# Editing an antibody Fv against a Haliscomenobacter DUF4377 protein

The binder covered a patch of strands and adjoining loops on a DUF4377 domain-containing protein from Haliscomenobacter. This surface mixed charged side chains with glutamines, tyrosines and a few aliphatic residues. All structures and binding outcomes here were computed, not measured.

Target: MRNSTILLMALFLLLGCQKEVKTLEEGVFIRIENTSKYTYQDIKVSITEEKFYEPLAPGTSSAYQRFSKAFRYAYIELKINNKRYGLQPIDYVGEEELKDGKYTYQLNVEDTSSLSRQLNLTFKKD

Starting Fv: VH: QVQLVQSGAEVKKPGASVKVSCKAFGYTSTDPYVHWVRQAPGQGLEWVGWINTDSGKTNYAQKFQGRVTMTRDTSISTAYMELSRLRSDDTAVYYCARLGYDNPTKQYSSYWGQGTMVTVSS VL: DIQMTQSPSSVSASVGDRVTIACRASQSFRAPLNWYQQRPGKAPQLLIYAIFLLASGVPSRFSGSGSGTDFTLTINSLQPEDFATYYCQQLHNGVLTFGGGTKLEIK

Here is the predicted structure of the unmutated complex.
């Protein structure tokens, strides 16, 4: 009685621990990658919530941040040499939400001497 | 060069229907949405709805639910907006527009048709 | 649905003046706001997208700013061709909303 009940409860507890570990890894995680030759500052990503990322030197990536909901596109702002750059996404209607996993928004700016302040986004699943 | 060309002006009686067409020339962007926006004389812009020309999916402003139908014919690059059970307060210029990221130019852009005057009078 | 309130509804100004037009959203969308210019008898044209980005061919005397619920369009050194009606616009959850418009008239 006592030994069989304890073994079954221990097995359920171990299975529960495995579920808890797996649950802690759930979510949509997004990082920023700077593919330009310029340093990015004041990086803001807005979807259903706003998140801010650390400054990024050329060719570097940020830490991942968790979003409750995200898409292949987002509204993004940042600064290069104190000038505001941005990206307006296409309409989200009809877009599928990203499944749980890790993703990168690769952001590029070709030439800061241009009058354009638009960021170029390439989406990548990690 | 992108151009949206709409069908000509229409005069209708209350209770009738009107179907306005919007043909795209030179549009190669991956943004599939066509918006319809109307403007009554002396009034502001009023969104009617959009159609996704790739999927055929639509979304209509609540005010027009049940009276508007948007369709497209991809073989001739044409979108349509049909408004039924017309009333005098439906008198307006109806515009089609493509509002979004334009992949060929790599910029957010707007392209508008010339407008179609629809007059509803007895 | 979300409402966009523009103020003023009209403004008289002289060539060379600085004009500021306001747009207030009923709630924060965390989504960009656009501005359109409509000259008399013409279709609207995109002026500013993503709050502050000038559309192609738009002169640098135009600027946009704001965040949250409060946005502004500024015209520095008003020119004769700037007399038009200006509309703010947002797209949220597949619903496109225009402000009521601001008519800019020559004094």
């Amino acid at each position: 009685m006592r030994n069989s009940t304890i073994l079954l409860m221990a097995l359920f507890l171990l299975l529960g621990c495995q579920k808890e570990v797996k649950t802690l890894e759930e979510g949509v995680f997004i990082r920023i990658e700077n593919t330009s030759k310029y340093t990015y500052q004041d990086i803001k990503v807005s979807i259903t919530e706003e998140k801010f990322y650390e400054p990024l030197a050329p060719g570097t990536s940020s830490a991942y941040q968790r979003f409750s909901k995200a898409f292949r596109y987002a509204y993004i702002e940042l600064k290069i040499n104190n000038k505001r750059y941005g990206l307006q996404p296409i309409d989200y209607v009809g877009e599928e939400e990203l499944k749980d996993g890790k993703y990168t928004y690769q952001l590029n700016v070709e030439d800061t001497s241009s009058l354009s302040r638009q960021l170029n986004l390439t989406f990548k699943k990690d | 060069q992108v151009q949206l060309v709409q069908s000509g002006a229409e005069v209708k009686k209350p209770g009738a229907s009107v179907k306005v067409s919007c043909k795209a020339f030179g549009y190669t962007s991956t943004d599939p949405y066509v918006h319809w926006v109307r403007q009554a004389p002396g009034q502001g812009l009023e969104w009617v709805g959009w159609i996704n020309t790739d999927s055929g999916k639509t979304n209509y402003a609540q005010k027009f639910q049940g009276r508007v139908t948007m369709t497209r014919d991809t073989s001739i690059s044409t979108a349509y907006m049909e408004l039924s059970r017309l009333r005098s307060d439906d008198t307006a210029v109806y515009y089609c527009a493509r509002l979004g990221y334009d992949n060929p130019t790599k910029q957010y852009s707007s392209y508008w048709g010339q407008g179609t005057m629809v007059t509803v009078s007895s | 649905d979300i409402q966009m309130t523009q103020s003023p509804s009209s403004v008289s100004a002289s060539v060379g003046d600085r004009v500021t037009i306001a747009c207030r959203a009923s709630q924060s969308f965390r989504a960009p706001l656009n501005w359109y210019q409509q000259r008399p008898g013409k279709a609207p044209q995109l002026l500013i997208y993503a709050i502050f980005l000038l559309a192609s061919g738009v002169p640098s005397r135009f600027s946009g700013s704001g965040s949250g619920t409060d946005f502004t369009l500024t015209i520095n050194s008003l020119q004769p061709e700037d007399f038009a009606t200006y509309y703010c616009q947002q797209l949220h959850n597949g619903v496109l909303t225009f402000g009521g418009g601001t008519k800019l008239e020559i004094k």

Numbering runs sequentially along each chain, without an antibody scheme. Each mutant was made from the best design so far, called the parent.

## 1. Heavy-chain Y33D and light-chain Y49F

There was reason to expect that heavy-chain Y33D with light-chain Y49F made binding far weaker. Heavy-chain Y33 had rested against target D91 and hydrogen-bonded to the backbone of target V93, while light-chain Y49 had bonded to target Q118. The mutant could not be placed reliably. Aspartate may have repelled D91, and phenylalanine lacked the bonding hydroxyl, but neither effect was isolated.

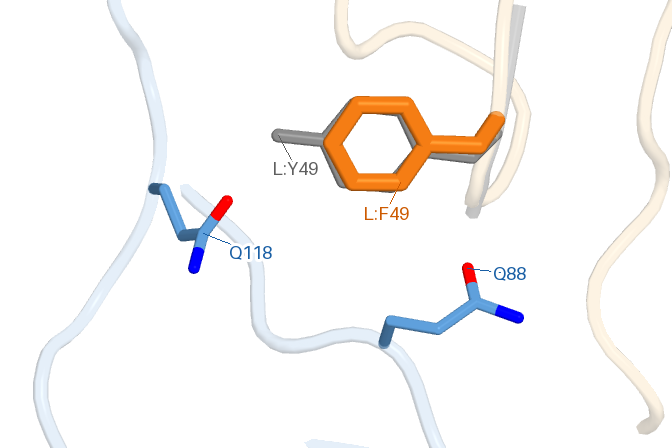
Light-chain Y49F beside target Q88 and Q118, with the old side chain gray, the new one orange and target residues blue. Here and below, any dashes link polar atoms that lie close in one sampled model; the text follows the consensus of the predictions, so the two can differ.

## 2. Light-chain A31S

With light-chain A31S, predicted affinity was about maintained. Neither alanine nor the more polar serine consistently touched the target. The backbone of light-chain G94 gained a hydrogen bond to target D91 without evident benefit, and the parent stayed.

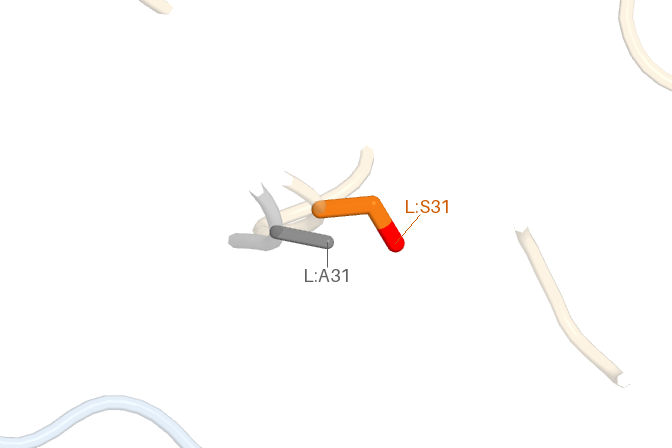
Light-chain A31S, with no target residue near enough to draw.

## 3. Light-chain R30K

Light-chain R30K left modelled binding roughly flat against the parent. Arginine had hydrogen-bonded to the backbone of target T48 and lain against target E49 and E50. Lysine kept only the E50 contact, suggesting that the others mattered little, at least while a positive charge remained by this acidic patch. The edit was not kept.

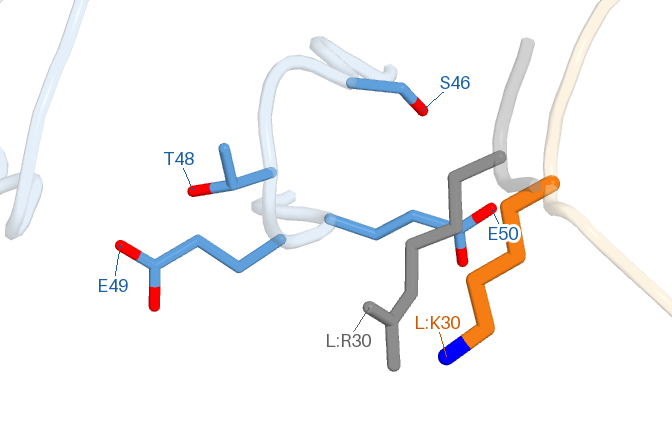
Light-chain R30K near target T48, E49 and E50.

## 4. Light-chain N34H

In the prediction, light-chain N34H seemed highly unfavorable to binding. Asparagine had hydrogen-bonded to target Q88, whereas histidine yielded no trustworthy complex. Histidine can also form hydrogen bonds, so the trouble may have been the ring's size or geometry.

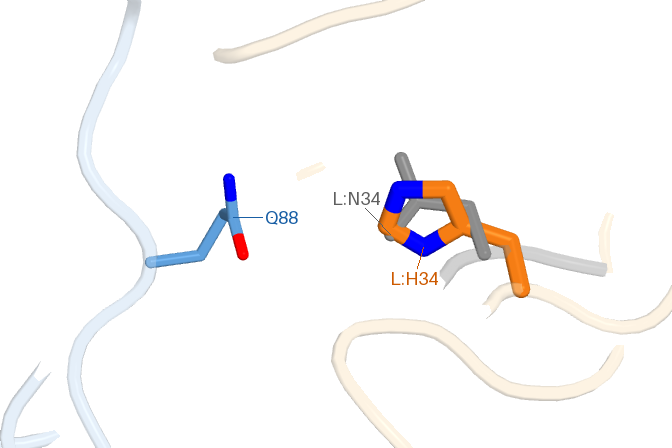
Light-chain N34H beside target Q88.

## 5. Heavy-chain T53I and light-chain A31S

If tested, heavy-chain T53I with light-chain A31S was expected to come out ahead of the parent, and both were carried forward. Neither site engaged the target consistently, before or after. Heavy-chain K106, however, gained a salt bridge to target E110 and moved its backbone hydrogen bond from target Q118 to S116. Heavy-chain Q107 also met S116, while heavy-chain Y108 left target Q88.

Since A31S alone had been neutral, T53I probably contributed, by itself or with the serine, through some indirect effect on the loops.

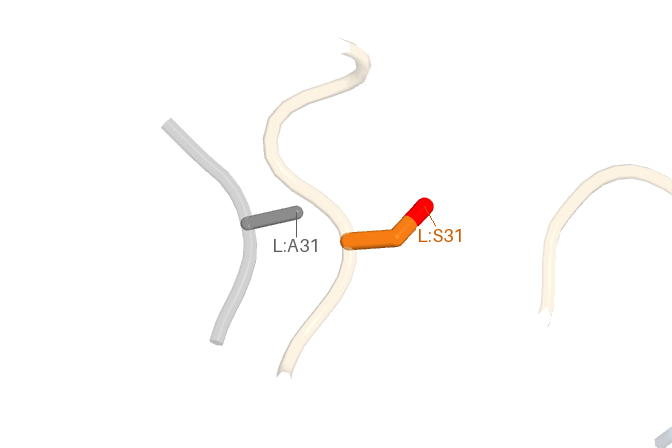
Light-chain A31S, with no target residue within drawing distance.

## 6. Heavy-chain S55D

Heavy-chain S55D gave reason to expect weaker binding. Neither residue at this CDR-H2 site held a contact with the target, though light-chain R30 lost its packing against target T48. Added negative charge may have suited the target's acidic residues poorly, but the contacts offered no direct explanation.

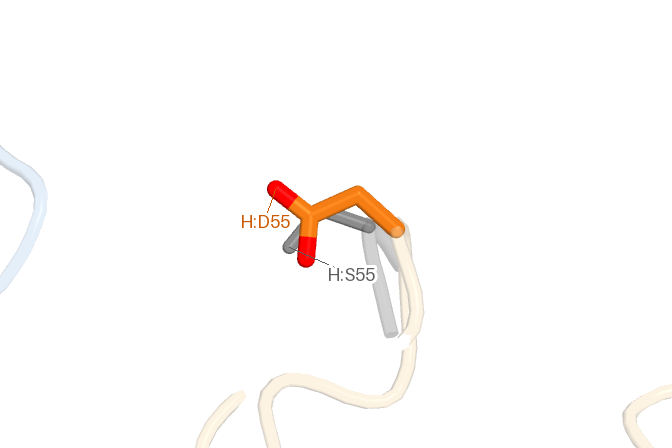
Heavy-chain S55D, with the old binder laid onto the new pose and no target residue close enough to show.

## 7. Light-chain A50V and G94L

Next came light-chain A50V and G94L, and predicted affinity worsened sharply. Light-chain A50 had nestled against target Q88 and bonded to it through its own backbone, while light-chain G94 had only grazed target Y92. No dependable arrangement emerged for the mutant. Branched valine may have crowded Q88, or leucine may have strained CDR-L3 where glycine had allowed flexibility.

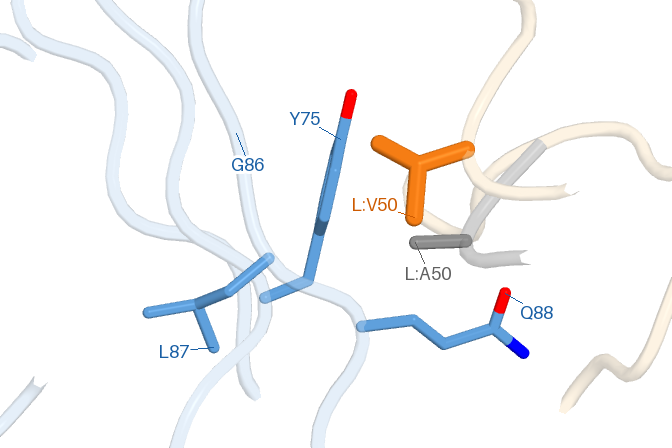
Light-chain A50V among target Y75, G86, L87 and Q88.

## 8. Light-chain P32E and F52S

Light-chain P32E with F52S sent computed binding far below the parent's. The proline had sat against target Y75 and Q88, and the phenylalanine had covered target E77, R84 and Y85. The mutant's placement was uncertain. Both edits traded a nonpolar ring for a polar side chain, so lost packing at either site was a plausible cause.

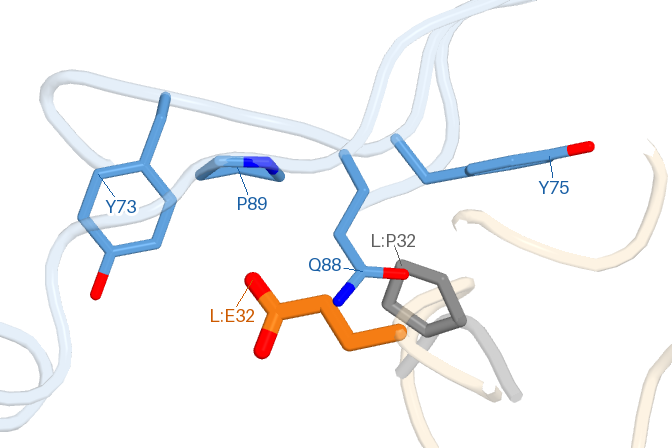
Light-chain P32E, laid onto the earlier design's pose, near target Y73, Y75, Q88 and P89.

## 9. Heavy-chain K106P

Placed in the parent, heavy-chain K106P seemed inconsequential for predicted binding and was not kept. Lysine's salt bridge to target E110 and backbone bond to target S116 gave way to a backbone bond to target Q118. Heavy-chain Q107 left S116, but heavy-chain Y101 and Y108 settled against target Q88, with Y101 also bonding to its backbone. CDR-H3 apparently had two comparable ways to meet the target.

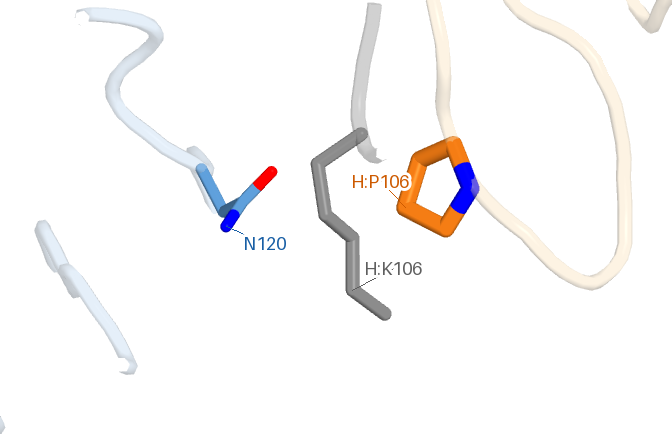
Heavy-chain K106P near target N120, with the old binder laid onto the new pose.

## 10. Heavy-chain L99F

Heavy-chain L99F was predicted to finish ahead of the parent in a binding test, and this mutant became the new parent. Neither side chain made a persistent target contact, and light-chain R30 lost its hydrogen bond and packing with target T48. The contacts did not explain the gain, although the larger ring might have supported the base of CDR-H3.

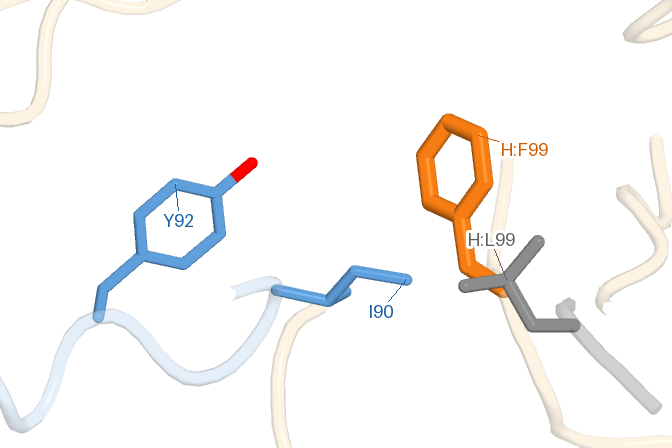
Heavy-chain L99F with target I90 and Y92.

## 11. Heavy-chain P104Q

Heavy-chain P104Q was expected to make binding neither much stronger nor much weaker. Neither residue reliably touched the target, while heavy-chain W50 picked up a contact with target V93. Proline's rigidity appeared dispensable at this point in CDR-H3, and the parent stayed.

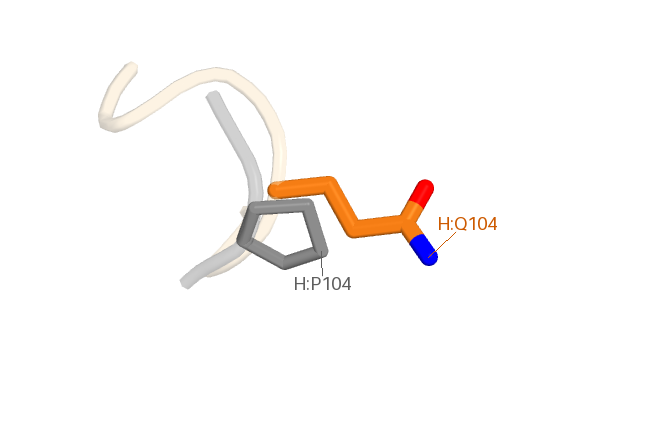
Heavy-chain P104Q, with no target residue in drawing range.

## 12. Light-chain N34D and L53S

With light-chain N34D and L53S, computed affinity worsened greatly. In this parent, light-chain N34 had only brushed target Q88, while light-chain L53 had leaned on target G86 and R117. The mutant found no convincing position. Serine may have been too small to replace leucine's packing, or aspartate may have put a charge in a sheltered spot; the pairing left this unresolved.

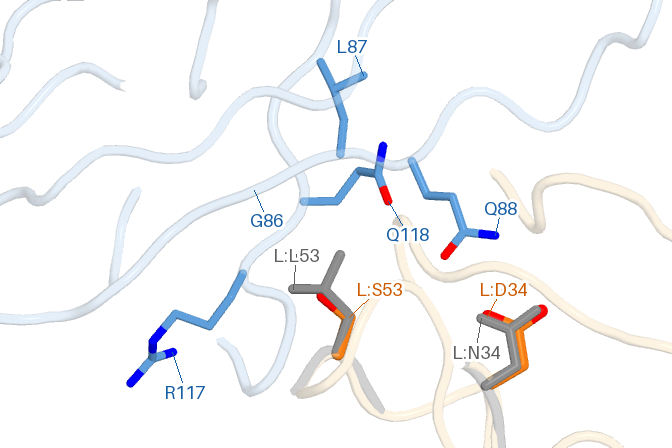
Light-chain L53S and N34D, laid onto the earlier design's pose, near target G86, Q88, R117 and Q118.

## 13. Heavy-chain S29F

Heavy-chain S29F moved predicted binding up from the parent's and was carried forward. Neither residue had a lasting target contact, so the ring probably acted indirectly, perhaps by packing within CDR-H1. Heavy-chain Y101 gained packing and a hydrogen bond at target Q88, while heavy-chain Y33 lost its packing against target D91. Heavy-chain K106 exchanged its links to target E110 and S116 for a backbone bond to target Q118. Similar CDR-H3 changes had been neutral in mutant 9, so they did not fully explain the gain.

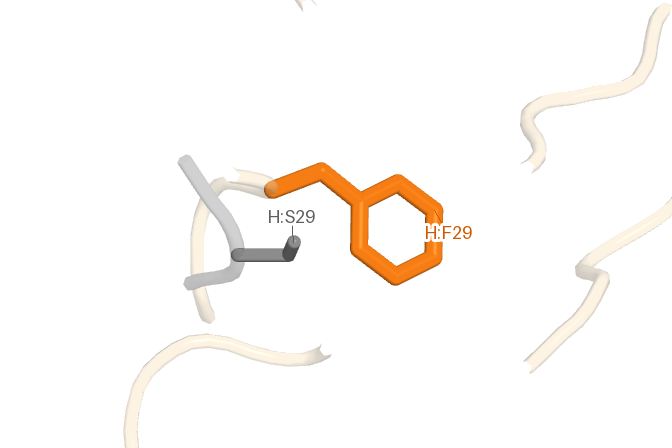
Heavy-chain S29F, with no target residue close enough to appear.

## 14. Light-chain F52D

Light-chain F52D seemed strongly unfavorable to modelled binding. The ring had spanned target E77, R84 and Y85. Aspartate instead formed salt bridges with target R84 and R117, plus a backbone bond to R117, and the binder shifted. Heavy-chain Y101 lost target Q88, heavy-chain K106 returned from target Q118 to E110 and S116, and heavy-chain Y33 bonded to target E95. Charge pairs, which cost energy to strip of water, apparently could not replace broad aromatic packing.

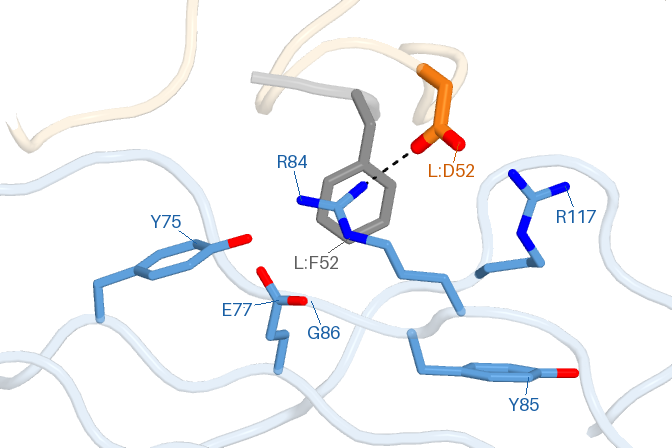
Light-chain F52D among target E77, R84, Y85 and R117.

## 15. Light-chain G94Y

If tested, light-chain G94Y was expected to fall far behind the parent. Glycine had made only glancing contact with target D91 and V93, whereas tyrosine lay against V93. That added contact did not explain the loss. CDR-L3 may have needed glycine's small size or backbone freedom, a reading also consistent with mutant 7.

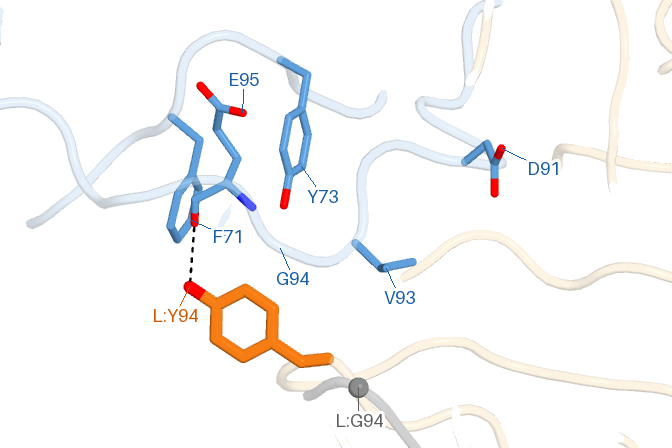
Light-chain G94Y near target F71, Y73, D91 and V93.

## The best design and what the target favored

The best design was mutant 13, carrying heavy-chain S29F, T53I and L99F with light-chain A31S. Its predicted binding was far better than the starting Fv's, though its interface was modelled with only moderate confidence.

Final Fv: VH: QVQLVQSGAEVKKPGASVKVSCKAFGYTFTDPYVHWVRQAPGQGLEWVGWINIDSGKTNYAQKFQGRVTMTRDTSISTAYMELSRLRSDDTAVYYCARFGYDNPTKQYSSYWGQGTMVTVSS VL: DIQMTQSPSSVSASVGDRVTIACRASQSFRSPLNWYQQRPGKAPQLLIYAIFLLASGVPSRFSGSGSGTDFTLTINSLQPEDFATYYCQQLHNGVLTFGGGTKLEIK

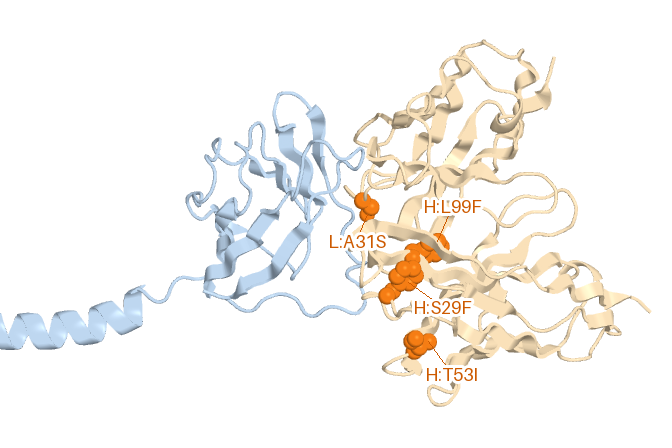
The whole final complex, with the target pale blue, the binder pale orange and side chains that differ from the start as orange spheres.

The predictions favored a binder that surrounded target Q88 and Q118 with tyrosines and backbone hydrogen bonds. Light-chain Y49 and heavy-chain Y101 and Y108 each touched both glutamines, while the backbones of light-chain A50 and heavy-chain K106 bonded to Q88 and Q118, respectively. Heavy-chain W50 covered target V93, heavy-chain Y33 bonded to the backbone of target G94, and heavy-chain Q107 bonded to target S116.

Nonpolar light-chain residues supplied further packing: P32 against target Y75 and P89, L53 against target G86 and R117, and F52 across target E77, R84 and Y85. Of these three, only F52 was edited alone.

The predictions argued most clearly for keeping the light chain's aromatic F52, compact polar N34 and flexible G94. Paired edits warned, less certainly, against enlarging light-chain A50, making the packing residues polar, or replacing heavy-chain Y33 and light-chain Y49. Every predicted gain involved a larger hydrophobic residue at a heavy-chain loop site outside the direct contacts, while a new salt bridge or contact was no guarantee of improvement.